The binder covers a mostly helical surface of a glycosyl transferase family 3 N-terminal domain-containing protein from Gammaproteobacteria. Hydrophobic side chains make up much of this surface, alongside polar residues and two short loops. The binder is a 123-residue nanobody, whose binding loops are called CDR1, CDR2 and CDR3.

Target sequence: MQDDDIMTGEMLVEAVENQLADGNPIKVKETLMRLVMTGTPREEAIEMIACALSVEVFDVAKNEGEFNLKRYSENLDALPEMPWEADV

Starting binder sequence: QLQLQESGPGLVKPSETLSLTCTVSGGSISNKANGWGWIRQPPGKGLEWIGHILGLVVTFYNPSLENRVTISVDTSKNQFSLKLSSVTAADTAVYYCARGRMTGGLILLIDVRGQGTLVTVSS

Structure prediction before any mutation:
Amino acid sequence: MQDDDIMTGEMLVEAVENQLADGNPIKVKETLMRLVMTGTPREEAIEMIACALSVEVFDVAKNEGEFNLKRYSENLDALPEMPWEADV
Amino acid sequence: QLQLQESGPGLVKPSETLSLTCTVSGGSISNKANGWGWIRQPPGKGLEWIGHILGLVVTFYNPSLENRVTISVDTSKNQFSLKLSSVTAADTAVYYCARGRMTGGLILLIDVRGQGTLVTVSS
């Protein structure tokens, strides 16, 4: 039922750390800096970014979708709001 | 028909960086539905996942490799690469590049693999 077990969550957090270390995409580093500067602790900011990343990764894994960098970037800009989790 | 071919030095000295390139033909590495990655098989042992990249920007690495792994892409050459830093004799293996689909557990289900290249780490 749930696909967000502890191991999967750790892999997504590590993928965000890889993006930060590589500077690719640069939007991830920019988003982290914005969240921290506006009061979100770094660890929580990383988890929020990982939630945004999970939208793209699970779309590929479960829905035969394609990684959509534009949607990832738009969702990063919305943080700390998570519109993909809106009640519909 | 998609084909993957590994290239790079077959001999690497301890403490140096192992560097391999995978050339993709019959398909595009820019395909955002696939993951592109590396696996290896040490002598007498099973296959070990090294890492993969999705969508040109998301990398997943085997944590047992202690952050020594870097995977990068050169879309203009339709190639992706492996760098494994600070090698020891334990890194001697046949190395394969691969394409696959991501699973919900974030592992790569490989559907195309190269023929493999032996890399020996030795003085």

Numbering is sequential along each chain, with no antibody scheme. Structures and outcomes alike are computed rather than measured, so read every binding effect as a prediction.

At the start, the binder's CDR1 forms a backbone hydrogen bond with target Phe67. CDR2 surrounds that residue and reaches across to target Asn18, while CDR3 rests against the helices carrying target Met11 and Phe58. Each design makes substitutions in the running best, initially the starting binder.

## Design 1: positions 56 and 104

Would a variant with serine in place of Leu56 and phenylalanine in place of Gly104 bind more weakly than the running best, or more strongly? More weakly, the prediction says. Serine keeps the backbone hydrogen bond to target Asn24, and phenylalanine leans on target Ala61 and Lys62, which glycine only grazes. Binder Leu106 also gains target Val57, so the contacts do not explain the decline.

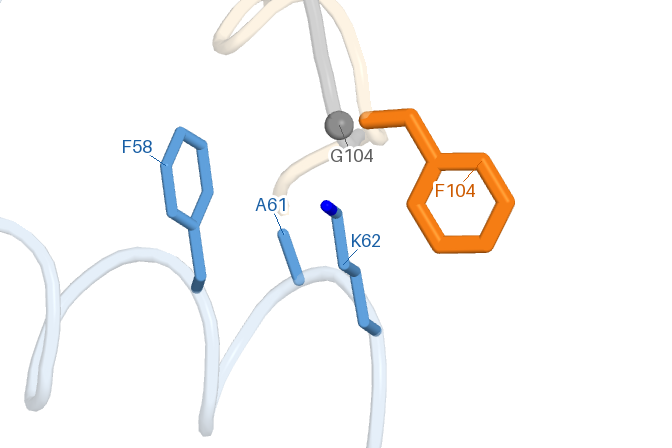
Phenylalanine in place of Gly104 near target Phe58, Ala61 and Lys62, with the old residue gray, the new orange and the target's blue. Throughout, dashed lines are the polar contacts of just the one model drawn; the text follows the consensus of the predictions, so the two can differ.

## Design 2: position 55

Would you expect glutamate in place of Gly55 to help the binder engage? No, it is predicted to hinder engagement greatly. This CDR2 glycine lightly touches target Phe67, and the variant has no reliable placement. A long, charged side chain may fit poorly there.

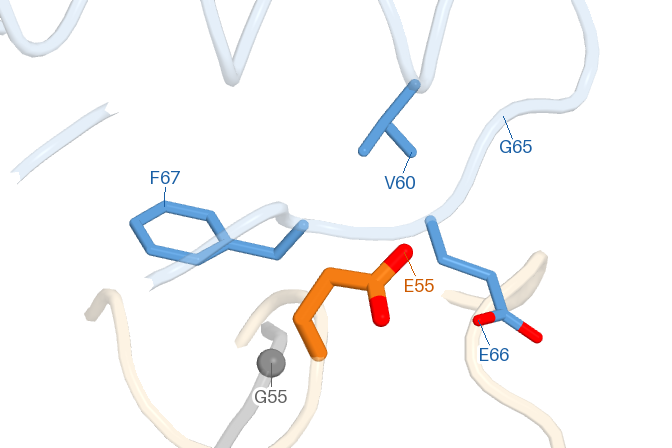
Glutamate in place of Gly55, near target Val60, Gly65, Glu66 and Phe67.

## Design 3: position 104

Is a variant with tyrosine in place of Gly104 worse at binding than the running best? Yes, it is predicted to be far worse. The CDR3 glycine skims target Thr8, Phe58, Ala61 and Lys62. Tyrosine yields no dependable complex, suggesting that a large ring suits this spot poorly.

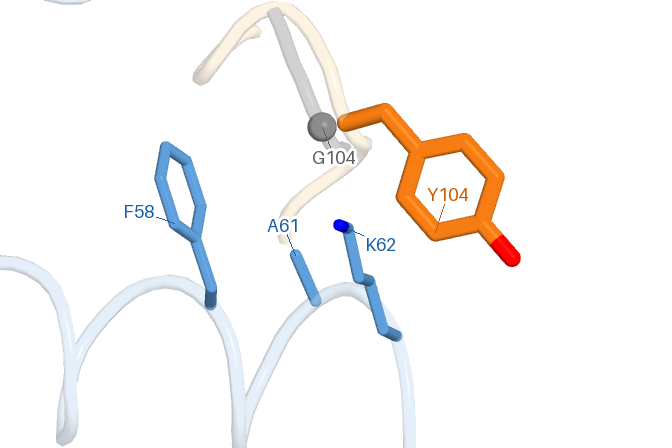
Tyrosine in place of Gly104, near target Phe58, Ala61 and Lys62.

## Design 4: positions 59 and 60

Assume isoleucine in place of Thr59 and leucine in place of Phe60. Is binding predicted to drop? Yes, steeply. In CDR2, threonine hydrogen-bonds to target Asn18, and phenylalanine covers target Met11, Ala15 and Val57. The variant's position is uncertain, and losing either the hydroxyl or the ring could be responsible.

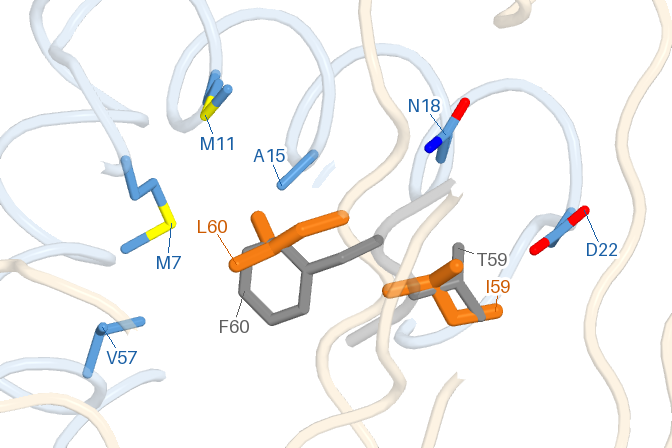
Isoleucine in place of Thr59 and leucine in place of Phe60, near target Met11, Ala15, Asn18 and Val57.

## Design 5: positions 33 and 59

True or false: serine in place of Ala33, with lysine in place of Thr59, strengthens binding? True, predicted binding improves, and this becomes the running best. In CDR1, serine brushes target Val60, Gly65 and Glu66 just as alanine does. Lysine keeps the backbone hydrogen bond to target Asn18 and trades threonine's other bond there for a salt bridge with target Asp22. That charge pairing plausibly outweighs the loss of binder Leu56's bond to target Asn24, though this design cannot separate the two substitutions.

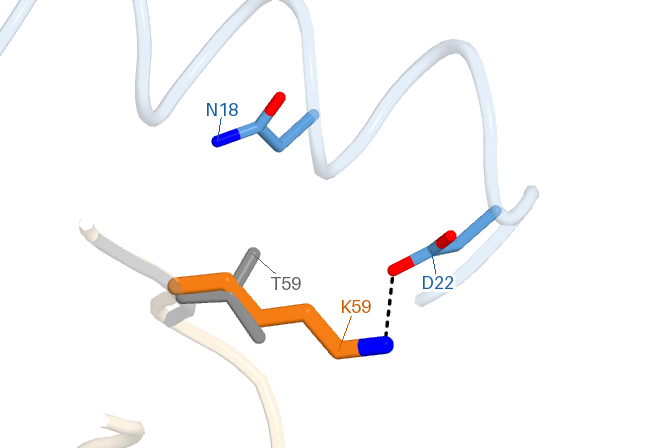
Lysine in place of Thr59, near target Asn18 and Asp22.

## Design 6: positions 33 and 58

How would leucine in place of Ser33 and isoleucine in place of Val58 change engagement? They weaken modelled engagement greatly. Serine sits at the edge of the interface, while valine nestles against target Leu53 and Phe67. Either larger side chain might crowd the target, but there is no trustworthy complex to inspect.

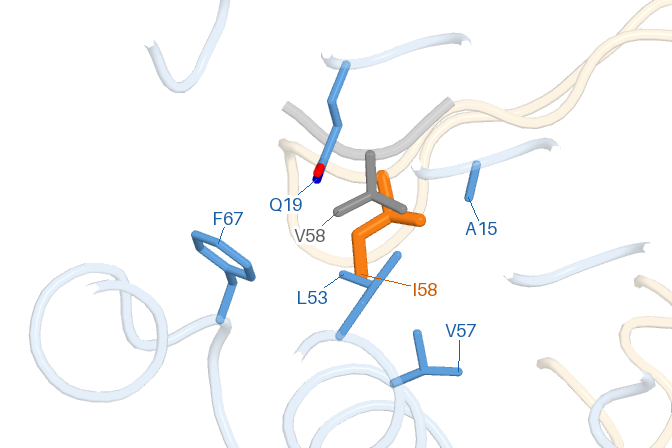
Isoleucine in place of Val58, near target Leu53, Val57 and Phe67.

## Design 7: positions 55 and 56

Would methionine in place of Gly55 and tyrosine in place of Leu56 make binding weaker or stronger? Much weaker, by prediction. Methionine presses on target Phe67, while tyrosine, like leucine, hardly reaches target Asn24. Binder Ser33 and Val58 gain contacts, but binder Lys32 loses its packing against target Phe67, and binder Leu54 and Phe60 lose target Val57. The added bulk seems to disturb the existing fit.

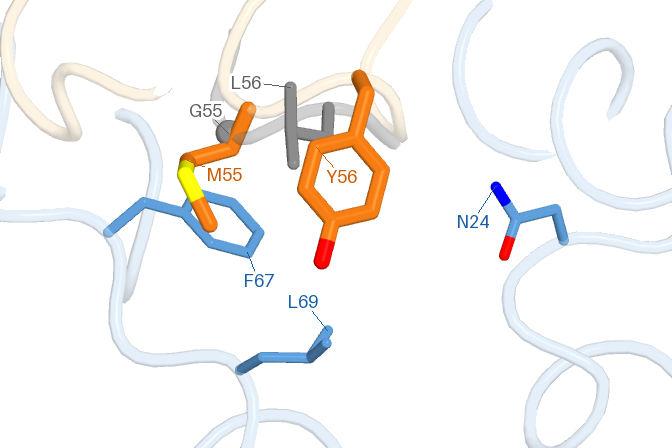
Methionine in place of Gly55 and tyrosine in place of Leu56, near target Asn24, Phe67 and Leu69.

## Design 8: positions 55 and 107

Would you expect tryptophan in place of Gly55 and asparagine in place of Ile107 to help? No, computed engagement falls sharply, with no settled binding arrangement. The CDR3 isoleucine has no lasting target contact, so suspicion falls on tryptophan's bulk beside target Phe67, although neither substitution is isolated.

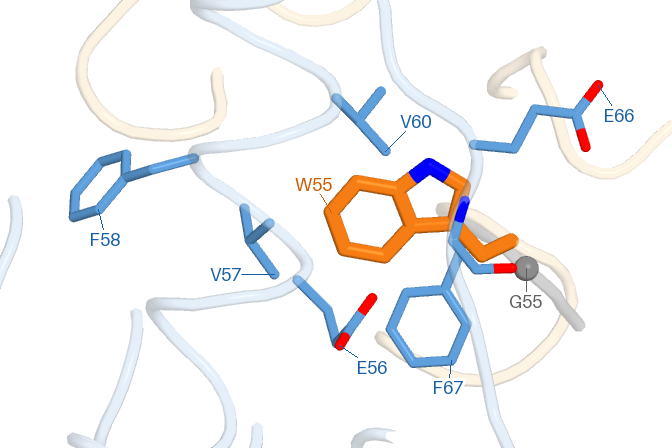
Tryptophan in place of Gly55, overlaid on the earlier design's pose near target Val57, Val60 and Phe67.

## Design 9: position 59

Is a variant with histidine in place of Lys59 worse at binding? Yes, far worse in the prediction, and it cannot be placed reliably. Histidine is shorter than lysine and mostly neutral, so it probably cannot sustain the salt bridge to target Asp22.

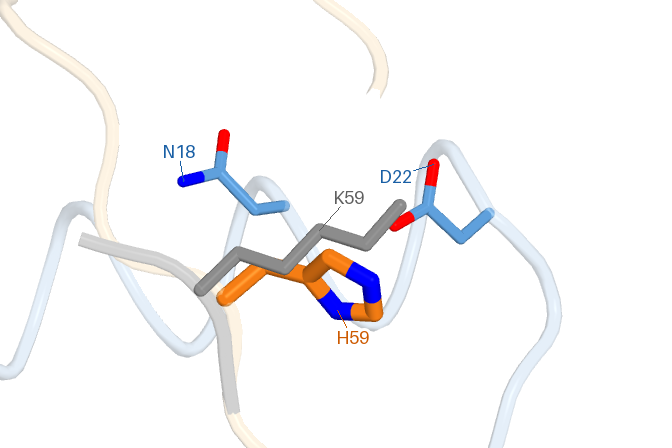
Histidine in place of Lys59, near target Asn18 and Asp22.

## Design 10: position 59

Assume methionine in place of Lys59. Is binding predicted to drop? Yes, it is. The backbone bond to target Asn18 survives, and binder Leu56 and Val57 regain contact with target Asn24, but the contact with target Asp22 disappears. Methionine is long and flexible like lysine, which points to the positive charge as the useful feature.

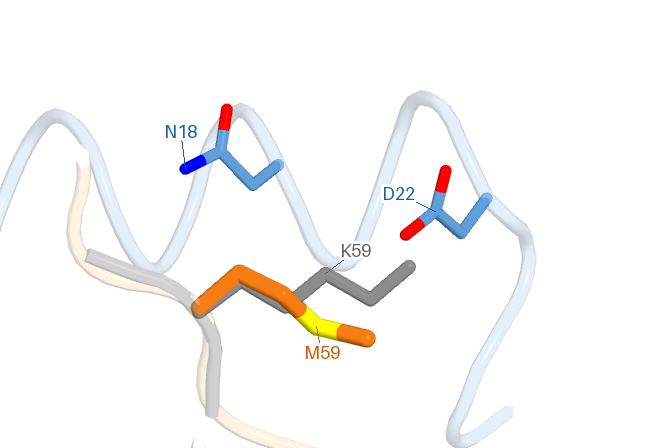
Methionine in place of Lys59, near target Asn18 and Asp22.

## Design 11: positions 55 and 106

True or false: leucine in place of Gly55, with phenylalanine in place of Leu106, strengthens binding? False; predicted binding gets much weaker, and no convincing complex emerges. Leu106 in CDR3 fits among target Thr8, Met11, Leu12 and Phe58. A rigid ring may fit less well, but losing the glycine could also account for the result.

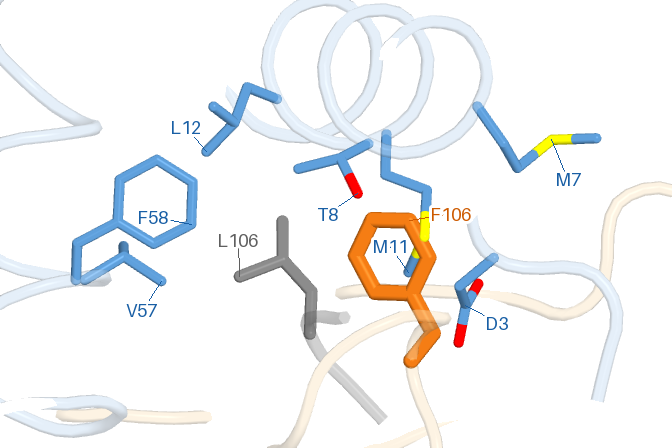
Phenylalanine in place of Leu106, overlaid on the earlier design's pose near target Thr8, Met11, Leu12 and Phe58.

## Design 12: positions 60 and 105

How would leucine in place of Phe60 and valine in place of Gly105 change engagement? They are predicted to weaken it severely, leaving the new contacts unknown. Leucine offers less surface to target Ala15 and Val57, while valine adds a branch where glycine skims target Thr8 and Met11. Either could matter.

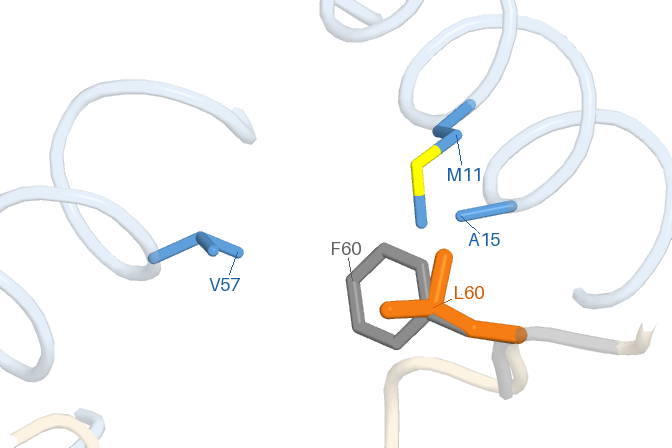
Leucine in place of Phe60, overlaid on the earlier design's pose near target Met11, Ala15 and Val57.

## Design 13: position 107

Would a variant with arginine in place of Ile107 bind more weakly or more strongly? More strongly, by prediction, and it becomes the running best. Neither residue touches the target consistently, so contacts do not explain the gain. Longer-range attraction to the target's acidic amino-terminal stretch is one possibility.

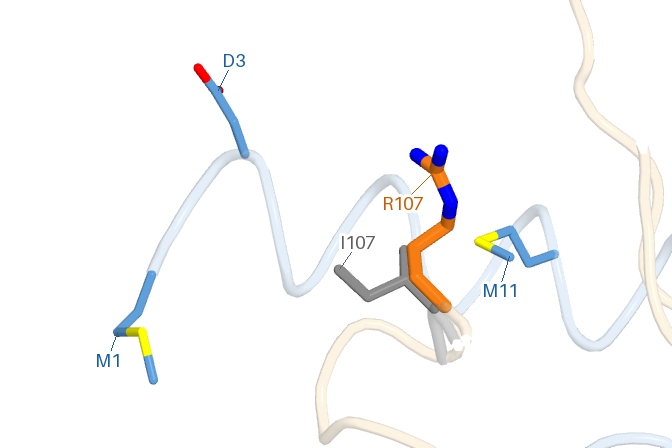
Arginine in place of Ile107, shown with target Met1, Asp3 and Met11.

## Design 14: positions 32 and 104

Would you expect glycine in place of Lys32 and proline in place of Gly104 to help? Yes, they are predicted to help, and both carry forward. In CDR1, glycine gives up packing against target Glu66 and Phe67 but keeps the backbone bond to the latter. Proline settles against target Lys62 and may stiffen CDR3 without an aromatic ring's bulk. Their separate contributions are unknown.

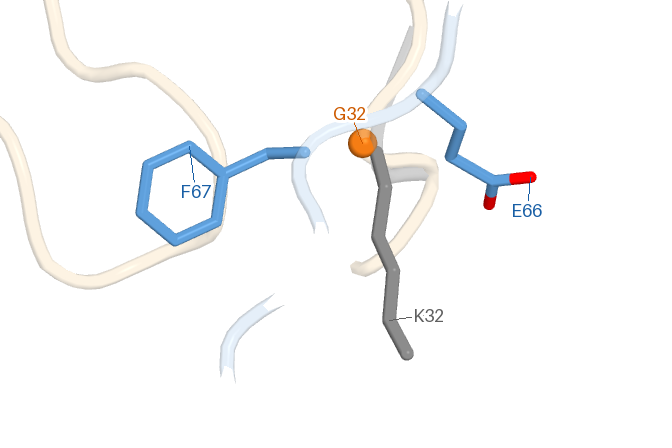
Glycine in place of Lys32, near target Glu66 and Phe67.

## Design 15: positions 32 and 60

Is a variant with methionine in place of Gly32 and arginine in place of Phe60 worse at binding? Yes, it is computed to be far worse, with no credible placement. Arginine would bring a charge into the hydrophobic patch of target Met11, Ala15 and Val57, a likely cost. Methionine's effect beside target Phe67 remains unresolved.

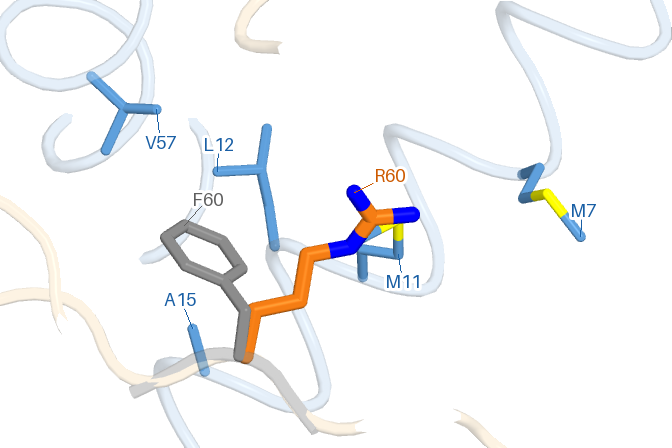
Arginine in place of Phe60, overlaid on the earlier design's pose near target Met11, Ala15 and Val57.

## Design 16: positions 54 and 106

Assume tyrosine in place of Leu54 and proline in place of Leu106. Is binding predicted to drop? Yes, by a lot. In CDR2, tyrosine adds a hydrogen bond to the backbone of target Phe67 but loses target Val57. Proline keeps target Met11 while exchanging target Thr8, Leu12 and Phe58 for Asp4 and Asp5. New contacts elsewhere, with target Met7 and Ala61, apparently cannot replace the leucines' hydrophobic packing.

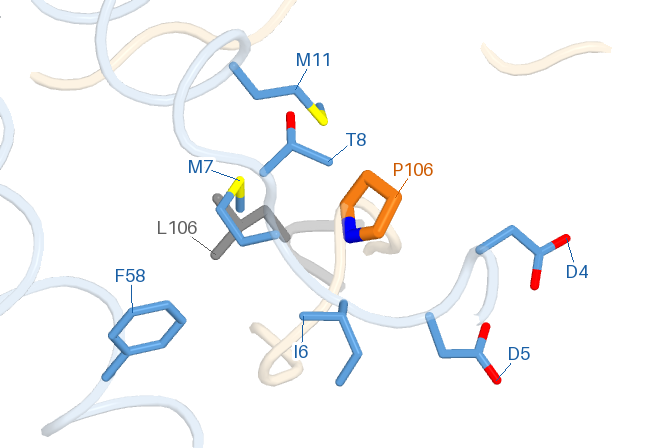
Proline in place of Leu106, near target Asp4, Asp5, Thr8, Met11 and Phe58.

## Design 17: positions 101 and 104

True or false: asparagine in place of Arg101, with tryptophan in place of Pro104, strengthens binding? False; predicted binding gets weaker. CDR3 position 101 has no persistent target contact either way, and tryptophan meets target Lys62 as proline does. The contacts offer no explanation, though lost charge or loop stiffness might.

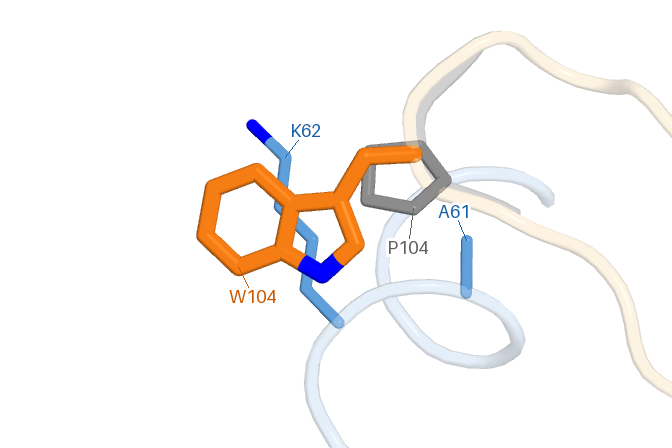
Tryptophan in place of Pro104, near target Ala61 and Lys62.

## Design 18: positions 55 and 57

How would serine in place of Gly55 and alanine in place of binder Val57 change engagement? They greatly weaken predicted engagement. Serine makes only glancing contacts. Alanine keeps target Phe67 but loses target Pro25 and the hydrogen bond to target Gln19. Binder Gly32 and Leu54 also lose their hold on target Phe67, and binder Met102 on target Val60, suggesting that the disturbance spreads across all three loops.

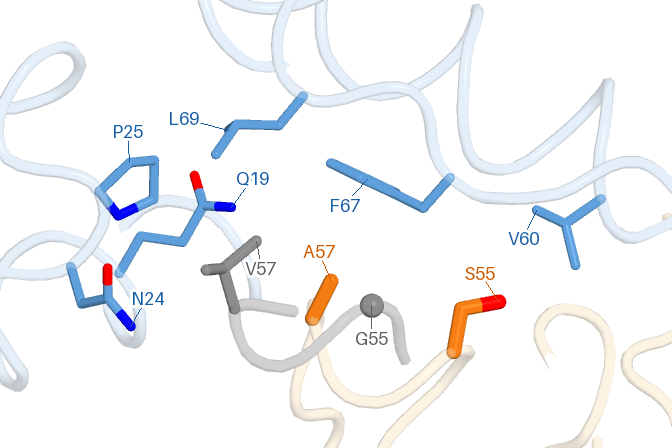
Serine in place of Gly55 and alanine in place of binder Val57, near target Gln19, Pro25, Val60 and Phe67.

## Design 19: positions 32 and 54

Would alanine in place of Gly32 and isoleucine in place of Leu54 make binding weaker or stronger? Weaker, as modelled. Alanine keeps the backbone bond and adds contact with target Glu66. Isoleucine, however, only grazes target Val57, Val60 and Phe67, where leucine fits closely, perhaps because it branches nearer the backbone. Binder Met102 gains target Val57, while binder Leu106 loses target Phe58.

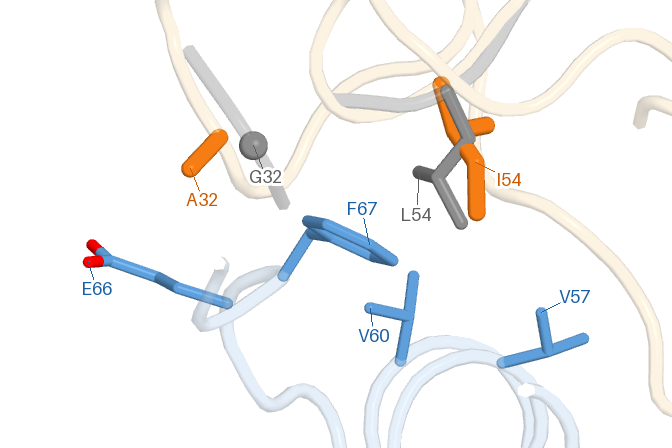
Alanine in place of Gly32 and isoleucine in place of Leu54, near target Val57, Val60, Glu66 and Phe67.

## What this target wants

The overall best is design 14, predicted to bind far better than the start. It carries Gly32, Ser33, Lys59, Pro104 and Arg107.

Its sequence: QLQLQESGPGLVKPSETLSLTCTVSGGSISNGSNGWGWIRQPPGKGLEWIGHILGLVVKFYNPSLENRVTISVDTSKNQFSLKLSSVTAADTAVYYCARGRMTPGLRLLIDVRGQGTLVTVSS

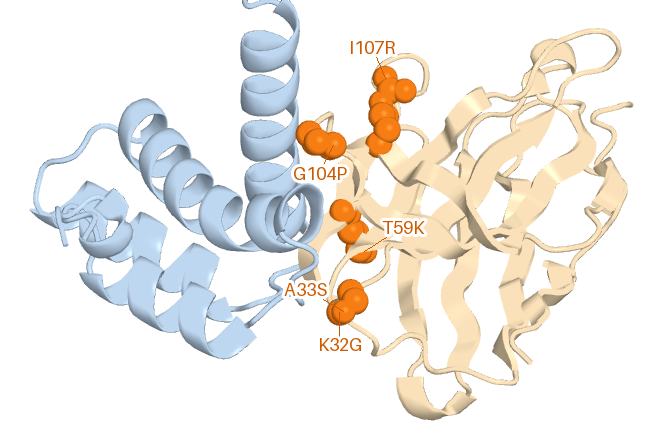
The whole final complex, with the target pale blue, the binder pale orange and side chains that differ from the start as orange spheres.

The predictions favor a closely fitted hydrophobic core. Binder Leu54, Val57 and Val58 gather around target Phe67, and binder Phe60 covers target Met11, Ala15 and Val57. From CDR3, Met102 lies against target Val60 and Ala61, and Leu106 sits among target Thr8, Met11, Leu12 and Phe58.

Around that core, they favor backbone hydrogen bonds from binder positions 32, 57 and 59 to target Phe67, Gln19 and Asn18, respectively. Single substitutions support two positive charges on the binder: Lys59, paired with target Asp22, and Arg107, which has no fixed partner. Binder Gly32 and Pro104 are supported only as a pair, and Ser33 only alongside Lys59.

The predictions argue against replacing binder Gly55, putting an aromatic ring at 104, removing the charge at 59, or reshaping the core side chains, though the core evidence comes entirely from paired substitutions. They favor preserving the existing fit over adding contacts at its expense.